Substitutions in a nanobody against a Sphingobacterium thioredoxin family protein

The starting design was a nanobody modelled with all three CDRs against a thioredoxin family protein from Sphingobacterium. All structures and binding outcomes here came from computation, and none was measured. Residues are numbered sequentially along each chain, not by an antibody scheme.

Target sequence: MKPFRKYLWNILALVFFSCQGEASYDAPQKVSIEPALSDYEFIDIAGARHLLNDVKAENKLLIFYDPEGLQSQQQIAEMKKSTQLADLIKEERLRVVAICPVGDLNDWNTYKNTIPAQWINGFDIKGEASKKEFFAIKSYPTLLLINENNELLKRDADFQSLLLALDK

Starting nanobody: QVQLVESGGGLVQPGGSLRLSCAASGFIVEDNLMYWVRQAPGKGPEWLSHMSQNSGRKKYTDSVKGRFTISRDNAKNTLYLQMNSLKPDDTAVYYCVALLNIDQPVVYWGQGTQVTVSS

Here is the predicted structure of the unmutated complex.
Amino acid sequence: MKPFRKYLWNILALVFFSCQGEASYDAPQKVSIEPALSDYEFIDIAGARHLLNDVKAENKLLIFYDPEGLQSQQQIAEMKKSTQLADLIKEERLRVVAICPVGDLNDWNTYKNTIPAQWINGFDIKGEASKKEFFAIKSYPTLLLINENNELLKRDADFQSLLLALDK
Amino acid sequence: QVQLVESGGGLVQPGGSLRLSCAASGFIVEDNLMYWVRQAPGKGPEWLSHMSQNSGRKKYTDSVKGRFTISRDNAKNTLYLQMNSLKPDDTAVYYCVALLNIDQPVVYWGQGTQVTVSS
């Protein structure tokens, strides 16, 4: 069985991740851990299936975007200019996961080159993203900062505010 | 040189109609994403409409759906917004916006045209 497990330590689980020695001796008085999105699936440009939980990183910046959306493209362009973001990616402290949950595959594929090769570019093939309360998608783009266990760190429309949360 | 020139704004009574035009030069309207955006007094810009590039599907924000119609005339290189059943809340400066160069997007805005809906 596998069991390794759901109880990996988490830098931002302030009440959860204090146990150092033995993994089974975790933090019993911790606030409940928010649900991981281990079953959320997307496909990449080559059509390969991925689970969000299989994207390994200290932190993940999710952007749900409309490839034809003016505001989405403006946000992507701003993020592409950010030297702070580029440095975090180069240092392997952050991965960007850009997911298109709208339109069809042809529209998404037409704009594939607007997403840098260093980011993950995915399509919400099963249509699940807008149904997940955790994502709370109300408009595009929607940005979330999550930790390695897919627990929410911060939600904000302001990309710079999300990066500042990593400094704390 | 990329230019976008809006026209067709003005003063209209509630329930009236206006047709906005956006004459484009320096690029082909048919080949690029074109948007209508408005900015009401004291508010941020609001996307209203665009056409999907591959399918030509027309997309609208909920507040204008059924009242506004986006279209283009490729021979004139011109984008249009037909606005019907206008309401006081539609009062804004209306902008034509183009997104060029998909790989390295550059966004161009027109100067805007004022639409005022008042009794």

The nanobody sat over a target loop carrying Glu68 and the helices beside it. Its Tyr35, His50, Ser52 and Gln53 hydrogen-bonded to Glu68, and its Lys59 added a salt bridge. Nanobody Leu33 lay against Glu68 and the target's Tyr111, while CDR3 covered target Leu70, Gln73, Tyr111 and Asn113.

1. Tyr35Phe + Ser52Gly ranked far lower than the starting design. In the nanobody, Tyr35 had hydrogen-bonded to the backbone of target Glu68 and rested on Gly69 and Leu70, while Ser52 had bonded to Glu68 too. The candidate could not be placed reliably on the target. Each substitution removed a hydroxyl near Glu68, so either could have been responsible.

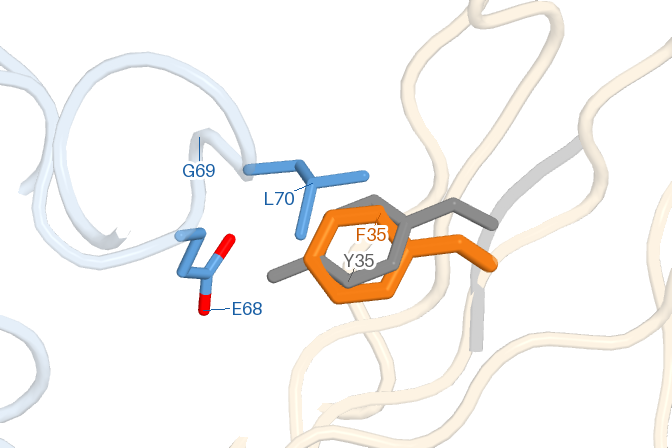
Tyr35Phe beside target Glu68, Gly69 and Leu70, with the old side chain in gray, the new one in orange and target residues in blue. Here and below, any dashes link polar atoms that lie close in one sampled model; the description keeps to bonds found in a majority of the models.

2. Tyr35His + Asn54Ser was a much poorer predicted binder, with no dependable pose. Histidine can donate a hydrogen bond, but may have been too short to reach the target's Glu68 backbone. Shortening Asn54 in CDR2 also put at risk its bonds to target Thr110 and the Asn106 backbone.

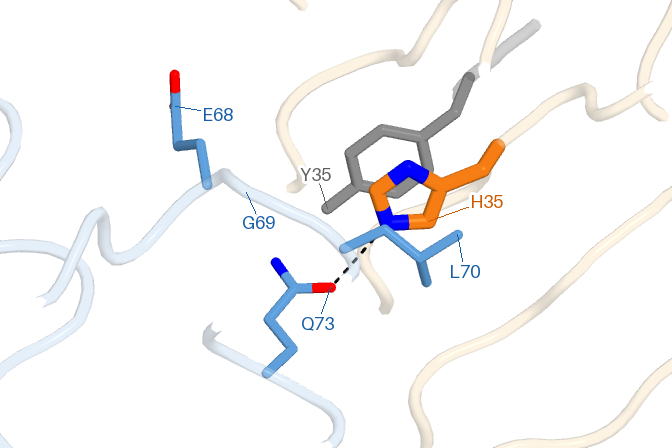
Tyr35His with target Glu68, Gly69, Leu70 and Gln73.

3. Leu33His + Asn54Glu was expected to be a far weaker binder, and its placement was uncertain. A polar ring replaced the leucine that had packed against target Glu68 and Tyr111. Glutamate at 54 could not donate hydrogen bonds as asparagine had, and it brought negative charge toward the target's Asp107. Both were plausible liabilities.

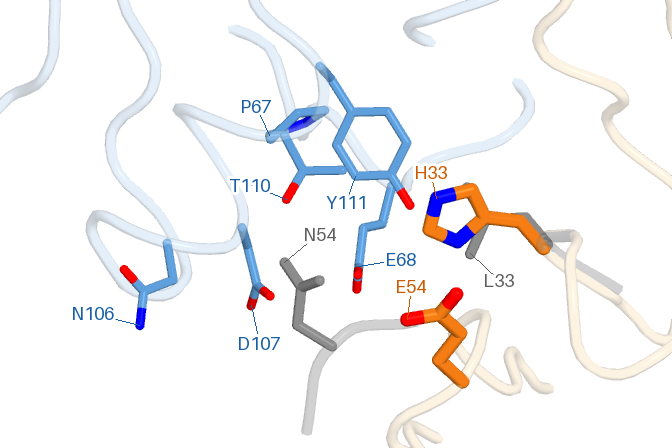
Leu33His and Asn54Glu, laid onto the earlier pose, with target Pro67, Glu68, Asn106, Asp107, Thr110 and Tyr111.

4. Leu33Pro on its own ranked lower than the start and again left the pose unresolved. Proline is nonpolar, but it lacks leucine's reach and restricts the backbone. The packing on target Glu68 and Tyr111 probably depended on leucine's shape as well as its hydrophobicity.

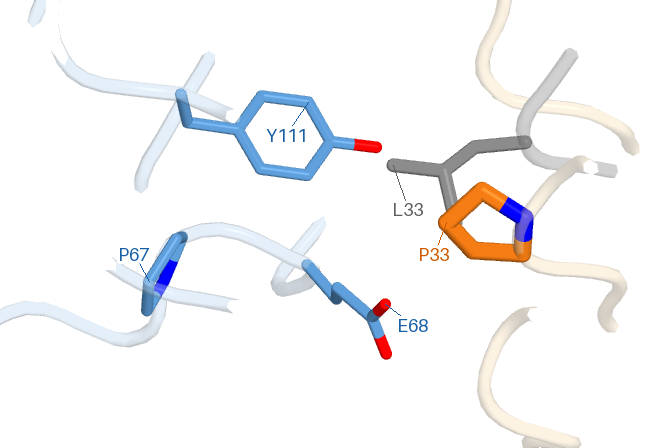
Leu33Pro with target Pro67, Glu68 and Tyr111.

5. Gln53Pro was a better predicted binder and became the best design so far. Glutamine had hydrogen-bonded to target Tyr111 and, through its backbone, to Glu68, whereas proline only grazed them. The pose moved, and nanobody Arg57 took over from Lys59 in the salt bridge to Glu68. The contacts did not explain the gain, though proline may have stiffened CDR2 in a useful shape.

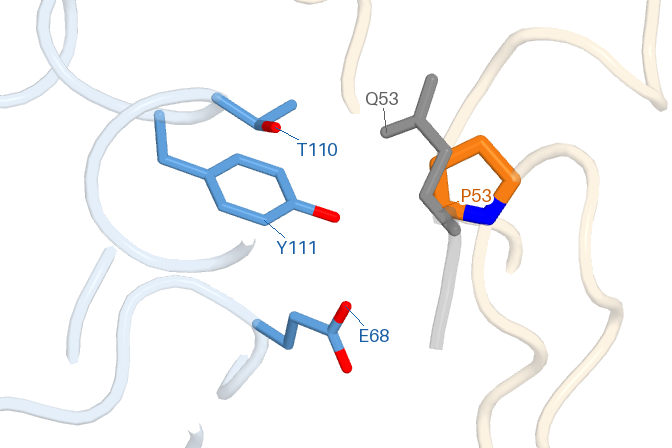
Gln53Pro with target Glu68, Thr110 and Tyr111.

6. With His50Arg, the candidate was expected to be a weaker binder than the best design so far. Histidine had simply packed against target Glu68. Arginine kept that packing, bonded to the Glu68 backbone and formed salt bridges with Asp66 and Glu68, while nanobody Lys59 also reached Asp66. The richer contacts did not account for the result; perhaps confining a large charged group cost more than they repaid.

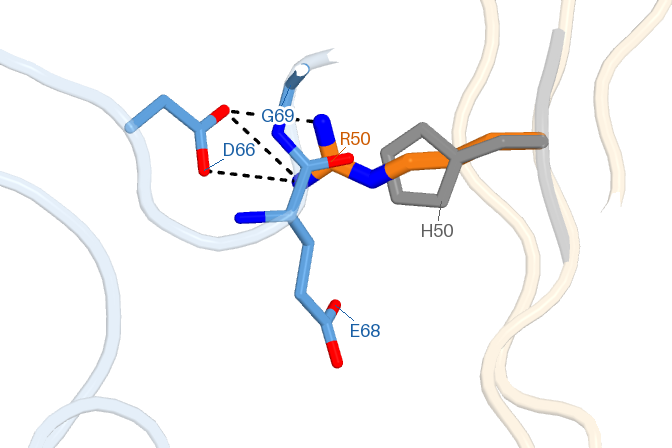
His50Arg, with the old binder laid onto the new pose, beside target Asp66, Glu68 and Gly69.

7. Ser52Lys + Gln104Asp ranked higher, and both joined Pro53 in the best design so far. Where serine had made a hydrogen bond, Lys52 lay along target Glu68 and formed salt bridges with it and Asp107, which nanobody Arg57 gave up. In CDR3, Gln104 had lacked a steady partner, but aspartate paired with target Lys80. The nanobody's Leu99 and Asn101 also settled on Tyr111 and its Pro105 on Thr114, while His50 lost its packing on Glu68. Matching charges at both sites probably helped, though their shares could not be separated.

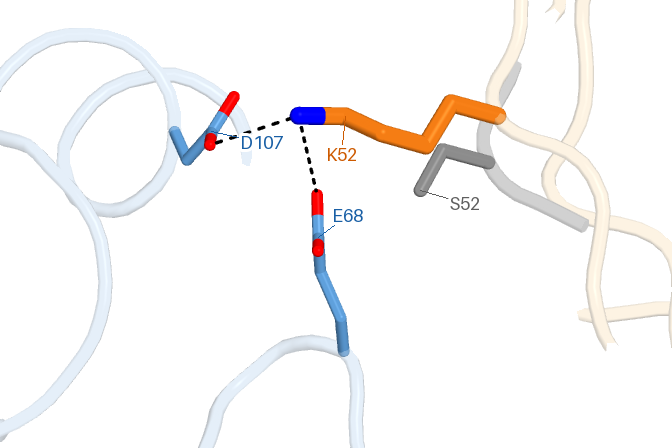
Ser52Lys with target Glu68 and Asp107.

8. Leu33Val + His50Ala + Leu99Val made a much poorer predicted binder that lacked a convincing pose. Nanobody Leu33 had packed on target Glu68, His50 had only brushed it, and Leu99 had covered Gln73 and Tyr111. Shrinking all three may have left gaps in the interface.

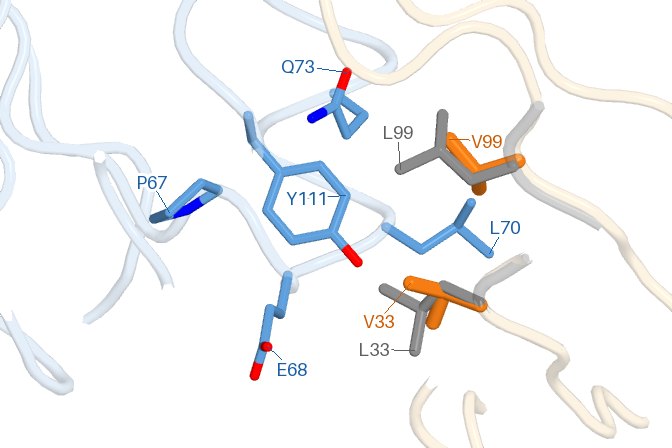
Leu99Val and Leu33Val, laid onto the earlier pose, with target Pro67, Glu68, Leu70, Gln73 and Tyr111.

9. Leu99Trp + Asp104Phe ranked far below the best design so far, and no trustworthy complex emerged. Tryptophan may have been too bulky for leucine's place against target Gln73 and Tyr111. Phenylalanine could not keep the salt bridge to target Lys80, so the loss could not be assigned to size alone.

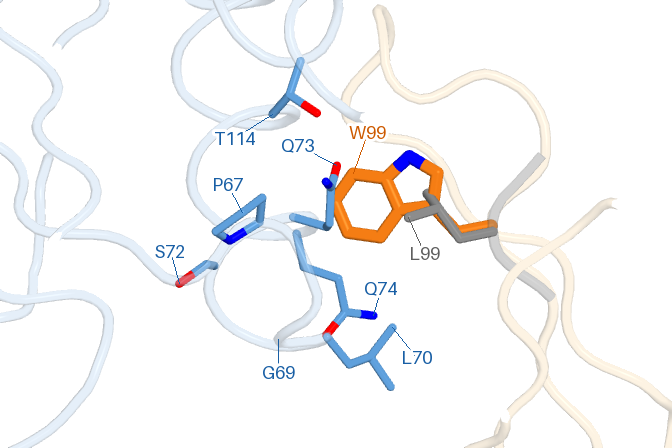
Leu99Trp, laid onto the earlier pose, with target Pro67, Gly69, Leu70, Ser72, Gln73, Gln74 and Thr114.

10. Ile102Asp + Val107Ile was expected to be a stronger binder, and both substitutions were carried forward. Nanobody Ile102 had made only glancing contact with target Asn113, whereas Asp102 hydrogen-bonded to it through its own backbone. Val107 had packed on target Leu70, and isoleucine, one carbon larger, reached Gln73 and Gln74 as well. A fuller fit against that helix and a better-seated CDR3 could both have contributed.

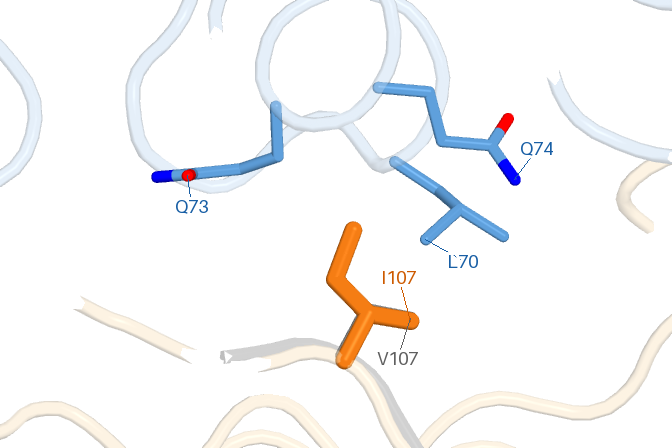
Val107Ile, with the old binder laid onto the new pose, beside target Leu70, Gln73 and Gln74.

11. For Leu33Asp + Leu99Val, the prediction was a much poorer binder with no settled position on the target. Aspartate put a negative charge where leucine had lain against target Glu68, inviting repulsion. Valine shortened the side chain that had covered Gln73 and Tyr111, but its effect was not isolated.

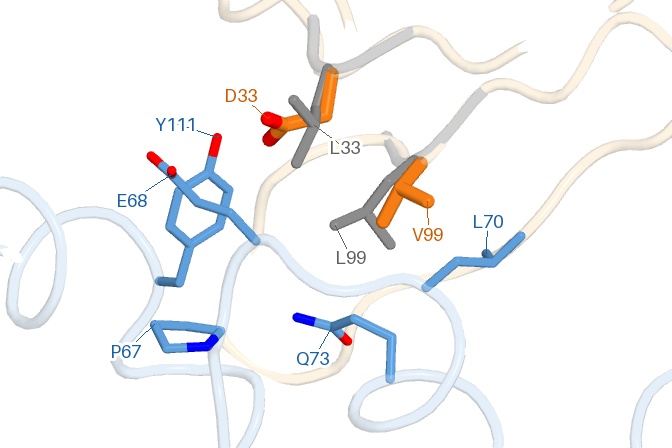
Leu99Val and Leu33Asp, laid onto the earlier pose, with target Pro67, Glu68, Leu70, Gln73 and Tyr111.

12. Val97Thr + Asp104Glu ranked lower. Valine had packed on target Leu70, which the similarly shaped but polar threonine hardly touched. Glutamate kept the charge of nanobody Asp104 but lost its salt bridge to target Lys80. In the shifted pose, nanobody Leu33 regained Tyr111, but Asp102 let go of Asn113. Two conservative substitutions had apparently disturbed a fairly exact fit.

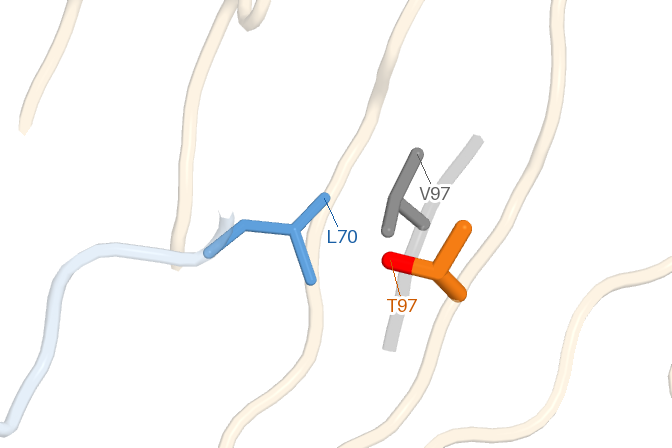
Val97Thr with target Leu70.

13. Tyr35Phe + Ile107Tyr was expected to be a far weaker binder, and its pose could not be trusted. Phenylalanine lacked the hydroxyl for bonding to the target's Glu68 backbone. Tyrosine at 107 may have crowded target Leu70, Gln73 and Gln74, where isoleucine had fitted.

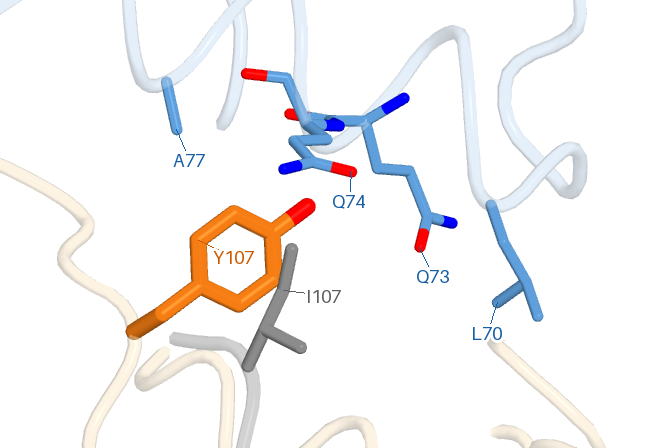
Ile107Tyr with target Leu70, Gln73, Gln74 and Ala77.

14. Tyr35Phe alone was a poorer predicted binder than the best design so far. The ring still packed on target Leu70, but the hydrogen bond to the Glu68 backbone disappeared and the pose changed. This pointed to the hydroxyl as a useful anchor. The larger drop in the previous candidate suggested that Ile107Tyr had done additional harm.

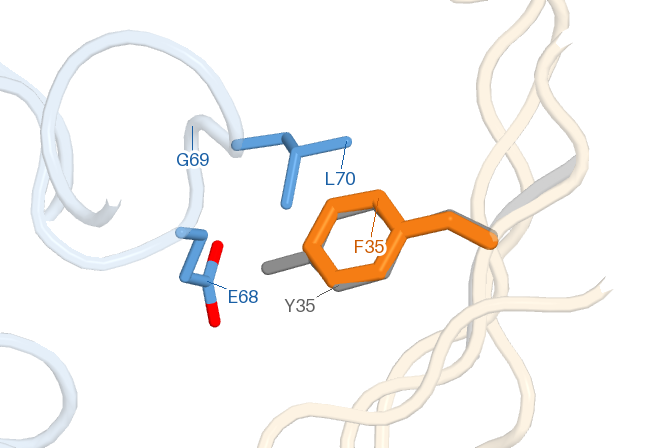
Tyr35Phe with target Glu68, Gly69 and Leu70.

15. Arg57Asp + Leu100Val + Asn101Leu ranked higher, and all three were kept. Nanobody positions 57 and 100 had no steady target contact before or after. Leu101 gave up asparagine's hydrogen bond to the target's Thr110 backbone but still packed on Tyr111, a ring that plausibly suited a nonpolar neighbour. As the pose adjusted, nanobody Leu33 replaced Leu99 on Tyr111, and Lys59 recovered its salt bridge to Glu68. No single substitution could be credited.

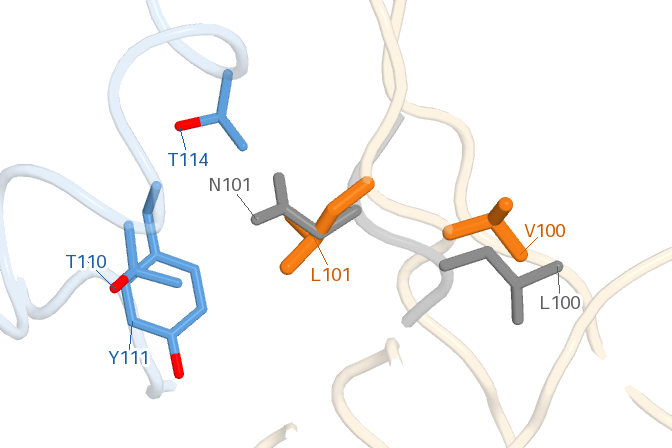
Asn101Leu and Leu100Val with target Thr110, Tyr111 and Thr114.

That candidate was the best overall, a far better predicted binder than the start, with a confidently modelled interface. It carried Ser52Lys + Gln53Pro + Arg57Asp + Leu100Val + Asn101Leu + Ile102Asp + Gln104Asp + Val107Ile.

Final nanobody: QVQLVESGGGLVQPGGSLRLSCAASGFIVEDNLMYWVRQAPGKGPEWLSHMKPNSGDKKYTDSVKGRFTISRDNAKNTLYLQMNSLKPDDTAVYYCVALVLDDDPVIYWGQGTQVTVSS

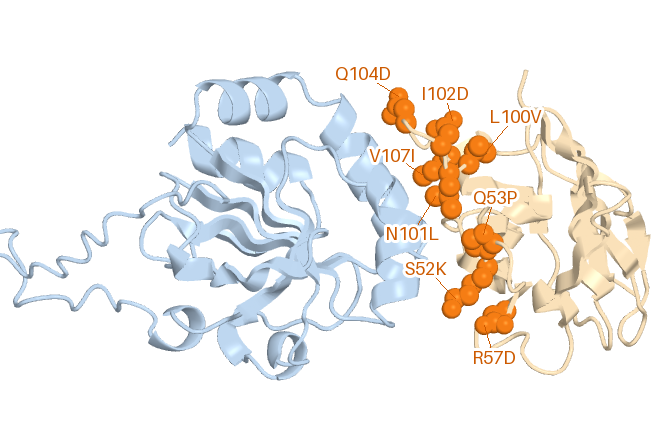
The whole final complex, with the target in pale blue, the nanobody in pale orange and side chains that differ from the start as orange spheres.

The predictions favored a binder that enclosed target Glu68, using the Tyr35 hydroxyl for its backbone, His50 as a hydrogen-bond partner, and Lys52 and Lys59 for its charge. Lys52 also reached target Asp107. On either side they favored modest nonpolar side chains: nanobody Leu33, Pro53 and Leu101 against target Tyr111, and Val97, Leu99 and Ile107 across Leu70, Gln73 and Gln74. Further along, the nanobody's Asp104 paired with target Lys80, while its Asp102 backbone and Pro105 held the Asn113 and Thr114 region.

The clearest things to avoid, each tested alone, were removing the Tyr35 hydroxyl, putting proline at 33 and putting arginine at 50, despite its added salt bridges. Combined substitutions also argued, less firmly, against other replacements of Leu33, large aromatics at 99 or 107, a shorter side chain at 99, a polar one at 97, and exchanging Asp104 even for glutamate.